Stepwise mutation of a minibinder against a ParB/Sulfiredoxin domain-containing protein

The target was a ParB/Sulfiredoxin domain-containing protein from Hyphomicrobiales.

Target sequence: MTTIILVNDIDSEKLEAVKSEMEKRGAPTIRAIDAGDHLIAVEGSHRLRAAEELGLAVNIEIVDVDGAVDLDTLDWDDNGWFDERIVSGREFIEGFTRNPFPAGQQVAEIEVA

Starting binder sequence: PSPAAIKAFKNAELNHARSKKVISLWRGFAQNLRDNEAESEEDREIYENALRQLDEAEREVDAKFEQIRADFLAQ

Computed backbone of the complex, before any changes:
């Protein structure tokens, strides 16, 4: 089991829809940053929670902290934290360590495929 | 307390534990960046400010849960 930070709040109605689709389509692939003793997801908060609740393993694609994250490819509202479309993995994480600290973040325990 | 009130309180307990864990993980990450990755005093100050905000966030999360707990127990 691997601890991963979910960067978005979980909407119960969306979660149930995502769980239903996941039962049909199988394991998701989620991009994440490796923080050493845990992962930080750059996407897929509802898919990760759904996989956790369904007991499904997830495929993780590691984003280097110096690598590029294209914010337009994310299923995530940055609330105006970034002026640029493409940021480094480091800049992405630092957006969450600035104030205010994002409300609604959660942890999940997942099995990595 | 009603069954609905019990369920709501159990959900609040779970969310409180999840929030504390998130704060703990970010605290460890920010401490490592401050101690091992910062290349300037400006970088160090960014991470020290993040640590101060995490302390404030934890106090707020704890205070909110204590109010929820007090309200539940008063039923």
């Amino acid at each position: 089991m691997t601890t991963i930070i979910l960067v978005n709040d979980i909407d119960s109605e969306k979660l149930e829809a995502v769980k239903s689709e996941m039962e049909k389509r199988g394991a998701p692939t989620i991009r994440a940053i490796d923080a050493g003793d845990h992962l930080i997801a750059v996407e897929g908060s509802h898919r990760l929670r759904a996989a956790e609740e369904l007991g499904l393993a997830v495929n993780i694609e590691i984003v280097d902290v110096d690598g590029a994250v294209d914010l337009d490819t994310l299923d995530w509202d940055d609330n105006g934290w970034f002026d640029e479309r493409i940021v480094s993995g480091r800049e992405f994480i630092e957006g969450f360590t600035r104030n205010p600290f994002p409300a609604g973040q959660q942890v999940a325990e997942i099995e990595v495929a | 307390p009603s069954p609905a009130a019990i369920k709501a309180f159990k959900n609040a307990e779970l969310n409180h534990a999840r929030s504390k864990k998130v704060i703990s993980l970010w605290r460890g990450f920010a401490q490592n960046l401050r101690d091992n990755e910062a290349e300037s005093e400006e970088d160090r100050e960014i991470y020290e400010n993040a640590l101060r905000q995490l302390d404030e966030a934890e106090r707020e999360v704890d205070a909110k849960f204590e109010q929820i707990r007090a309200d539940f127990l008063a039923q």

All structures and binding effects described here were predicted by computation, not measured.

1. The first candidate changed L to I at position 33 and Y to V at position 47. On binder helix 1, L33 had grazed target R90; on helix 2, Y47 had packed against and hydrogen-bonded to target E94. Computed binding went down, and the starting design remained the parent sequence. The candidate could not be placed reliably, perhaps because valine lacked tyrosine's reach and hydroxyl.

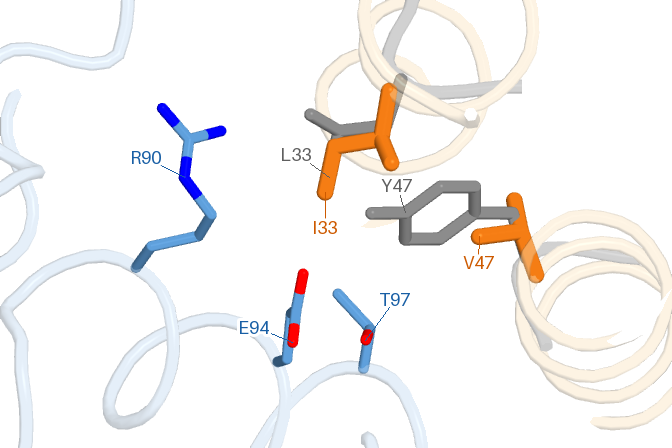
L to I at position 33 and Y to V at position 47, with old side chains gray, new ones orange, and target R90, E94 and T97 blue. Throughout, dashed lines are the polar contacts of just the one model drawn; only those that persist from model to model count as bonds in the text.

2. Two helix 1 mutations followed, R to L at position 18 and V to A at position 22. The arginine had sat near the like-charged target R49, and the valine against target Q105, Q106 and V107. The modelled interaction got much stronger, making this the parent sequence. Binder L18 met target Q106 and formed a backbone hydrogen bond with V107, while the alanine retained Q105 and Q106. A smaller residue 22 may have let the backbones approach, though neither mutation was tested alone.

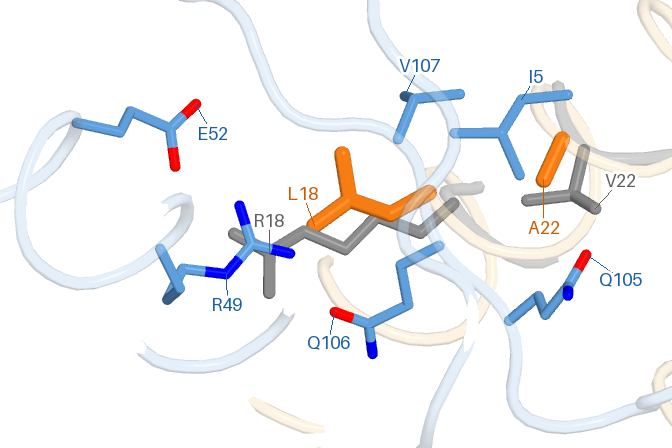
R to L at position 18 and V to A at position 22, near target R49, Q106 and V107.

3. This candidate combined A to Y at position 22, L to F at position 25 and A to N at position 50. The old residues had touched target Q105 and Q106, I5 and H38, and T97, respectively. It was far inferior by the score and was discarded. No dependable binding arrangement emerged, suggesting that the larger side chains crowded the interface.

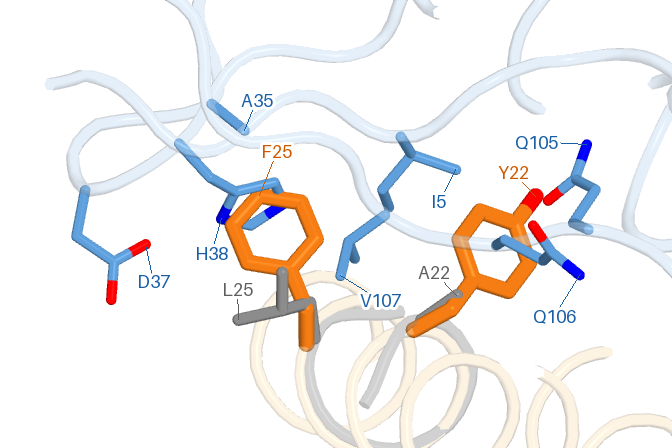
A to Y at position 22 and L to F at position 25, overlaid on the parent's pose beside target I5, H38 and Q106.

4. Next came S to V at position 19 and V to R at position 61. Binder S19 had hydrogen-bonded to the target's Q105 backbone, and V61, on helix 2, had rested against target A103. The pair was predicted to be deleterious and was dropped. The new valine touched target G104, while the arginine found no stable partner, probably a poor exchange for the lost contacts.

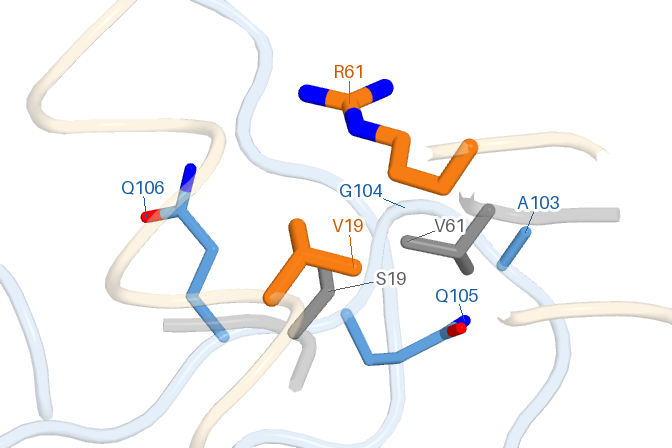
S to V at position 19 and V to R at position 61, with target A103, G104 and Q105.

5. The mutations were A to T at position 22, F to M at position 29 and I to K at position 46. The alanine had contacted target Q105 and Q106, the phenylalanine had covered A35, I40 and I93, and the isoleucine had brushed T97. Computed binding fell sharply, so the parent sequence stayed. The complex was too uncertain to interpret, although branched threonine may have been too bulky at position 22.

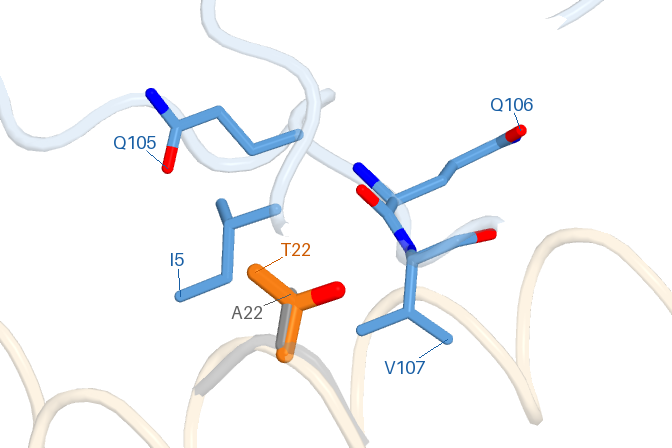
A to T at position 22, overlaid on the parent's pose near target Q105, Q106 and V107.

6. L to R at position 18 was paired with Q to K at position 53. Binder L18 had engaged target Q106 and the V107 backbone, whereas Q53, on helix 2, had skimmed target T97, N99 and F101. Computed binding went up, and both mutations entered the parent sequence. Binder R18 kept the backbone bond, lay against target R49, Q106 and V107, and formed a salt bridge with E52. Binder K53 stayed peripheral, and N15 gained contact with target Q106. The salt bridge and added packing plausibly outweighed repulsion from target R49.

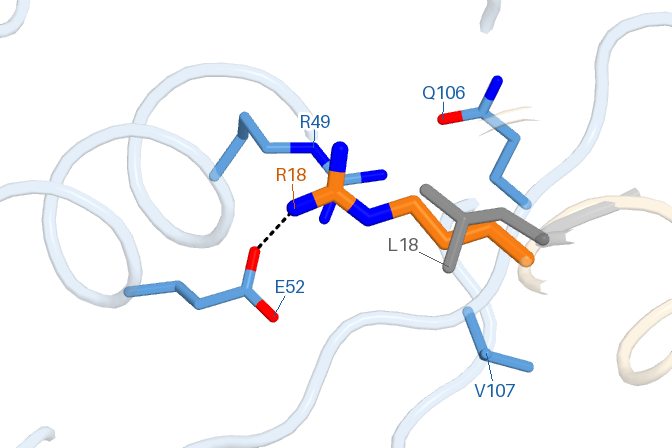
L to R at position 18, with target R49, E52, Q106 and V107.

7. This candidate carried R to W at position 18 and L to F at position 54. The arginine had paired with target E52, and the leucine had leaned on target F101. The modelled interaction became much weaker, and neither was kept. Tryptophan preserved the packing and backbone bond but not the salt bridge, while phenylalanine met target T97 instead of F101. Either loss could have mattered.

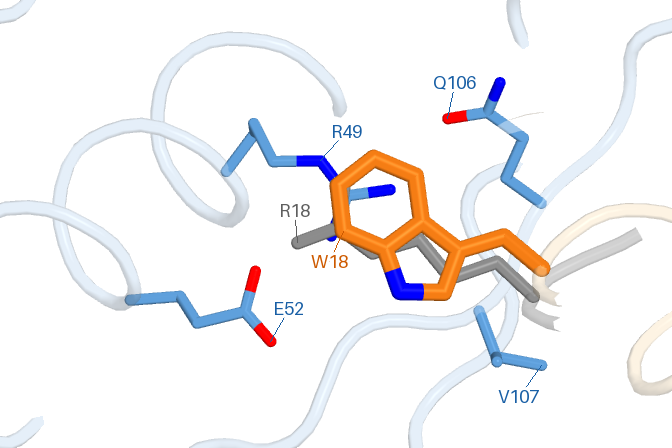
R to W at position 18, beside target R49 and E52.

8. L to N at position 25 came with Y to D at position 47. The leucine had sat against target I5 and H38, while the tyrosine only grazed E94. Predicted to be strongly deleterious, the pair was rejected. Binder N25 kept the same neighbours and D47 formed a salt bridge with target R98, but binder A50 shifted from target T97 to R98. Placing a polar amide against the hydrophobic target I5 was probably costly.

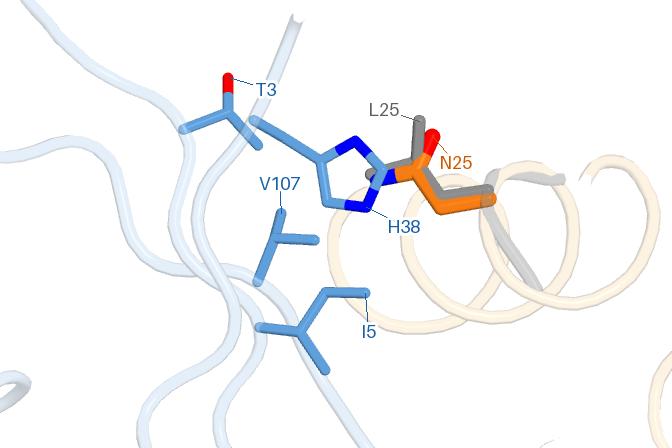
L to N at position 25, with target I5 and H38.

9. Three mutations were combined: L to F at position 25, F to Y at position 29 and K to M at position 53. The leucine had touched target I5 and H38, the phenylalanine A35, H38, I40 and I93, and the lysine, faintly, R98 through P100. The candidate was inferior by the score and was set aside. Binder F25 additionally reached target T3 and V107, the tyrosine hydrogen-bonded to target H38, and the methionine met P100. These gains did not explain the result, though binder A50 lost target T97.

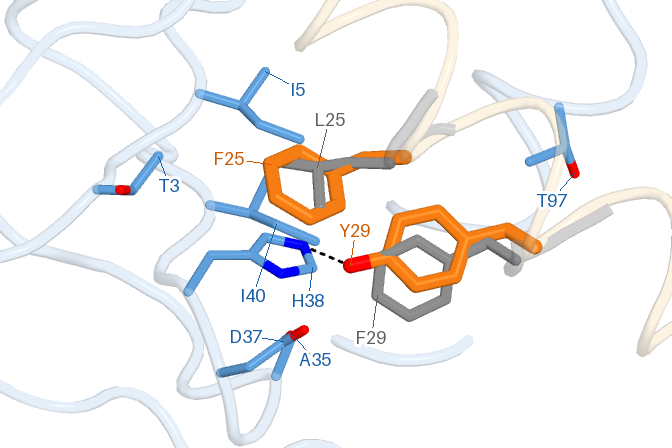
L to F at position 25 and F to Y at position 29, near target I5, H38 and I40.

10. The next set was N to S at position 15, A to M at position 22 and A to N at position 50. Binder N15 and A22 had both contacted target Q106, and A50 had contacted target T97. A steep drop in computed binding left the parent sequence unchanged. Serine hydrogen-bonded to target Q106, methionine touched Q105 and Q106, and the new asparagine hardly reached T97. Binder R18 lost its backbone bond to target V107, consistent with methionine wedging the chains apart.

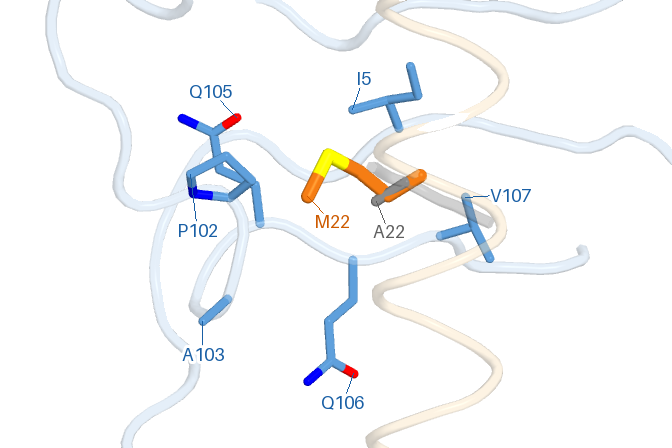
A to M at position 22, with target Q105, Q106 and V107.

11. This candidate introduced N to Y at position 15, L to S at position 25 and W to F at position 26. The asparagine had touched target Q106, and the leucine I5 and H38. The tryptophan had nestled among target I5, I40, I93, F96, T97 and F101, hydrogen-bonding to Q105. The modelled interaction weakened greatly, and the set was dropped. Tyrosine retained target Q106 and serine hydrogen-bonded to H38, but phenylalanine lost I40, I93, F101 and the bond to Q105. Reduced hydrophobic packing across two adjacent positions was a possible cause.

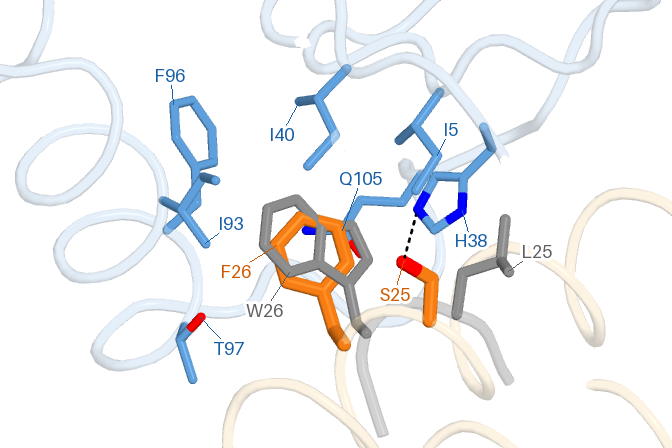
L to S at position 25 and W to F at position 26, among target I5, H38 and F96.

12. N to D at position 15, W to Q at position 26 and I to L at position 46 were tried together. The old residues had contacted target Q106, the hydrophobic patch around F96, and R98, respectively. The combination was predicted to be roughly neutral, and the parent sequence stood. Glutamine kept only target I5 and the Q105 hydrogen bond, aspartate hydrogen-bonded to Q106, and leucine retained R98. New contacts, including a salt bridge from binder D43 to target R98, may have offset the missing ring.

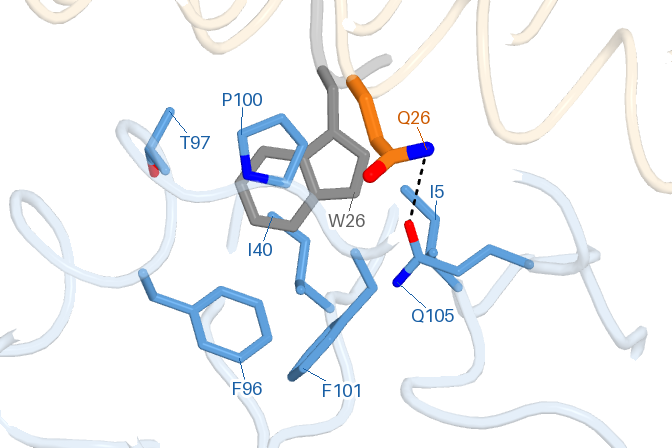
W to Q at position 26, with target I5, F96 and Q105.

13. The mutations here were R to Q at position 18, L to I at position 33 and A to S at position 50. The arginine had linked to target E52 and V107, the leucine had no lasting partner, and the alanine had touched T97. By the score, the candidate was far inferior and went no further. Glutamine hydrogen-bonded to target R49, isoleucine reached T97, and serine bonded to the T97 and R98 backbone. These apparently failed to replace arginine's salt bridge and backbone bond.

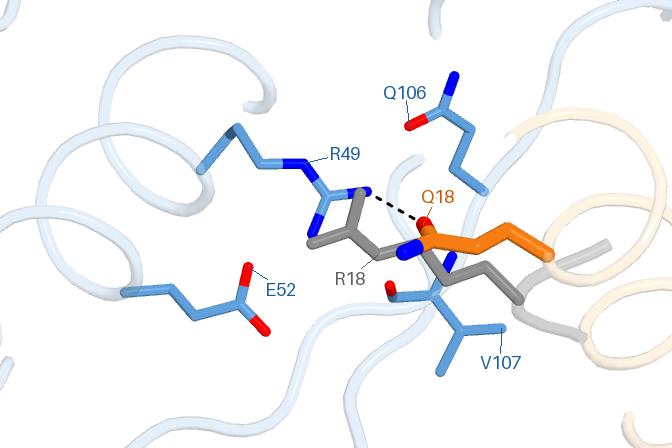
R to Q at position 18, near target R49, E52 and V107.

14. R to L at position 18 returned, now with S to G at position 19 and E to R at position 60. The arginine had bridged to target E52, while the serine had skimmed A103, Q105 and Q106, and the glutamate A103. Computed binding went down, and none was retained. Leucine held the backbone bond to target V107 without the salt bridge, and the other two residues made only marginal contact. The missing charge pair, or glycine's tendency to loosen helices, may have been responsible.

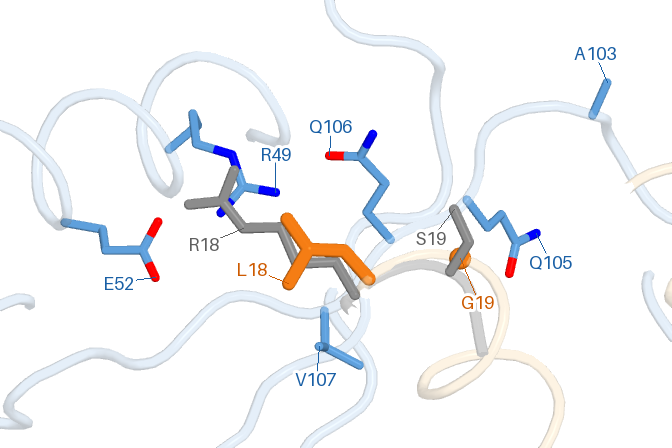
R to L at position 18 and S to G at position 19, with target E52, Q105 and V107.

15. This candidate changed R to S at position 18, L to Y at position 25 and W to I at position 26. The old residues' target partners had included E52, I5 and F96, respectively. The set was predicted to be highly deleterious and was discarded. Serine bonded to the target's V107 backbone but lost E52, tyrosine left I5 while touching T3, D37 and H38, and isoleucine kept only I5, F96 and F101. The losses probably added up.

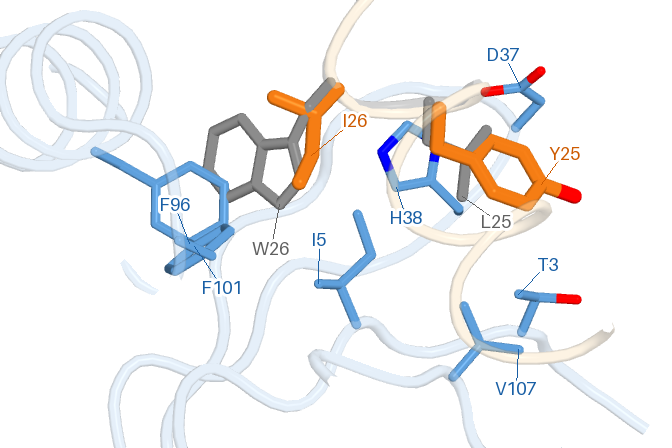
L to Y at position 25 and W to I at position 26, beside target I5, H38 and F96.

16. N to Q at position 11, F to N at position 29 and E to D at position 48 came next. Only the phenylalanine had made steady contact, with target A35, H38, I40 and I93. The modelled interaction got stronger, and all three joined the parent sequence. Binder N29 hydrogen-bonded to target H38, while binder Q11 and D48 remained unengaged. Binder Y47 gained target T97, and W26 lost target I93. A compact polar partner may have suited the histidine, although that mutation was not isolated.

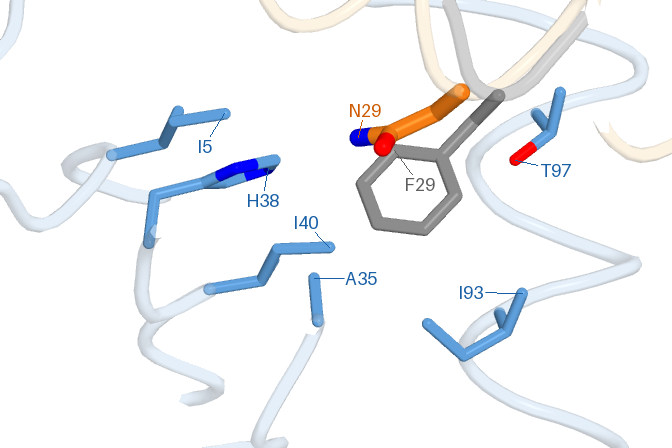
F to N at position 29, with target A35, H38, I40 and I93.

17. The candidate combined R to H at position 18, A to V at position 22 and N to Q at position 29. These residues had engaged target E52, Q106 and H38, respectively. Computed binding dropped steeply, so the parent sequence was kept. Histidine touched target Q106 and V107, valine added P102 and Q105, and glutamine left H38 for A35, I40 and T97. Broader packing seemingly could not repay the lost polar interactions or the bulk at position 22.

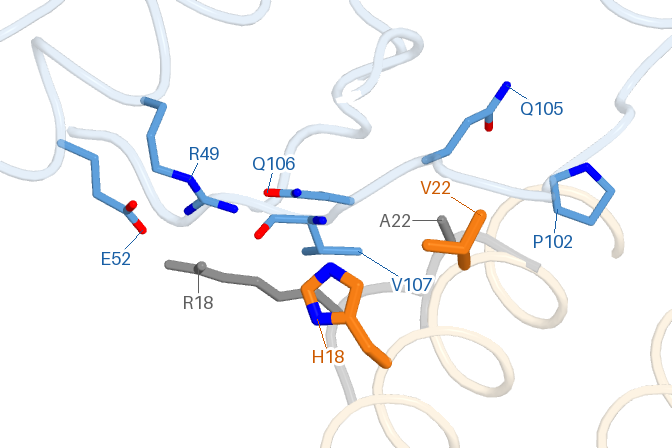
R to H at position 18 and A to V at position 22, near target E52, P102 and Q106.

18. A to Y at position 22 was paired with L to Y at position 33. The alanine had rested on target Q106, and the leucine on I93 and T97. Far inferior by the score, this candidate was rejected. Binder Y22 spread across target I5, F101, Q106 and V107, and Y33 met target R90, I93 and E94. Binder R18 lost its backbone bond, again suggesting that a large residue 22 obstructed close approach.

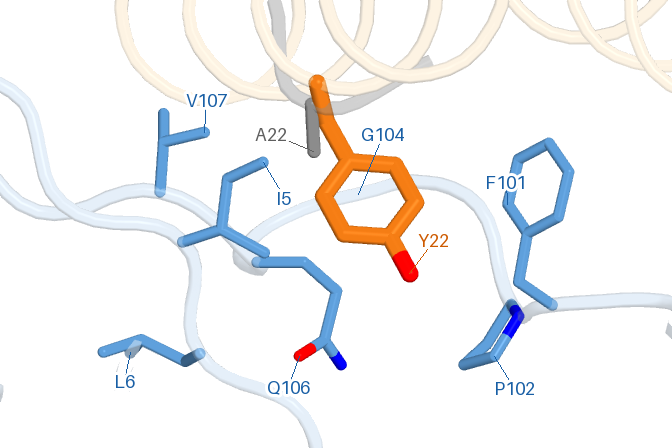
A to Y at position 22, among target I5, F101, Q106 and V107.

19. R to E at position 18 accompanied L to Y at position 25. The arginine had paired with target E52, and the leucine had covered I5 and H38. The modelled interaction got much weaker, and neither was adopted. No reliable placement was found, so repulsion between the new glutamate and target E52 remained only a possible explanation.

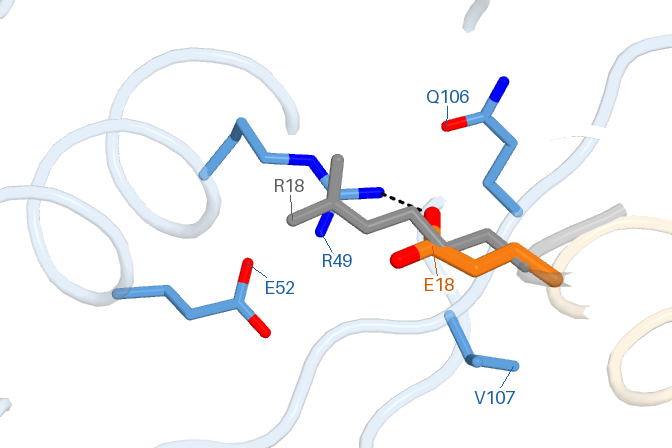
R to E at position 18, with target R49 and E52.

Candidate 16 was the best overall, with a confidently modelled interface and computed binding far above that of the start. It carried N to Q at position 11, V to A at position 22, F to N at position 29, E to D at position 48 and Q to K at position 53.

Final binder sequence: PSPAAIKAFKQAELNHARSKKAISLWRGNAQNLRDNEAESEEDREIYDNALRKLDEAEREVDAKFEQIRADFLAQ

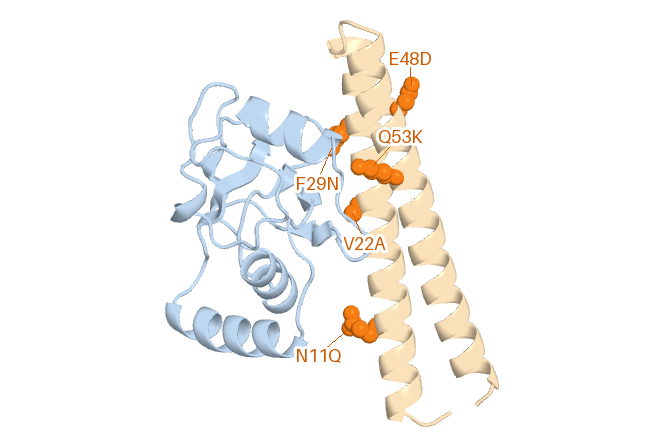
The final complex, with the target pale blue, the binder pale orange and side chains differing from the start as orange spheres.

Because mutations always came in groups, the preferences at individual positions were inferences. On binder helix 1, the predictions favored arginine at position 18, pairing with target E52 while its backbone bonded to V107, and a small alanine at position 22 against target Q106. They also favored leucine at position 25 on target I5 and H38, and a short polar asparagine at position 29 bonding to H38. Tryptophan at position 26 covered the target's hydrophobic patch, though glutamine was tolerated in one combination. Binder L33, I46, Y47, A50 and L54 supplied largely nonpolar packing along target I93, T97, R98 and P100. The changes to avoid, by these predictions, were enlarging binder A22, replacing L25, making position 50 polar and giving up the salt bridge to target E52, even in exchange for additional contacts.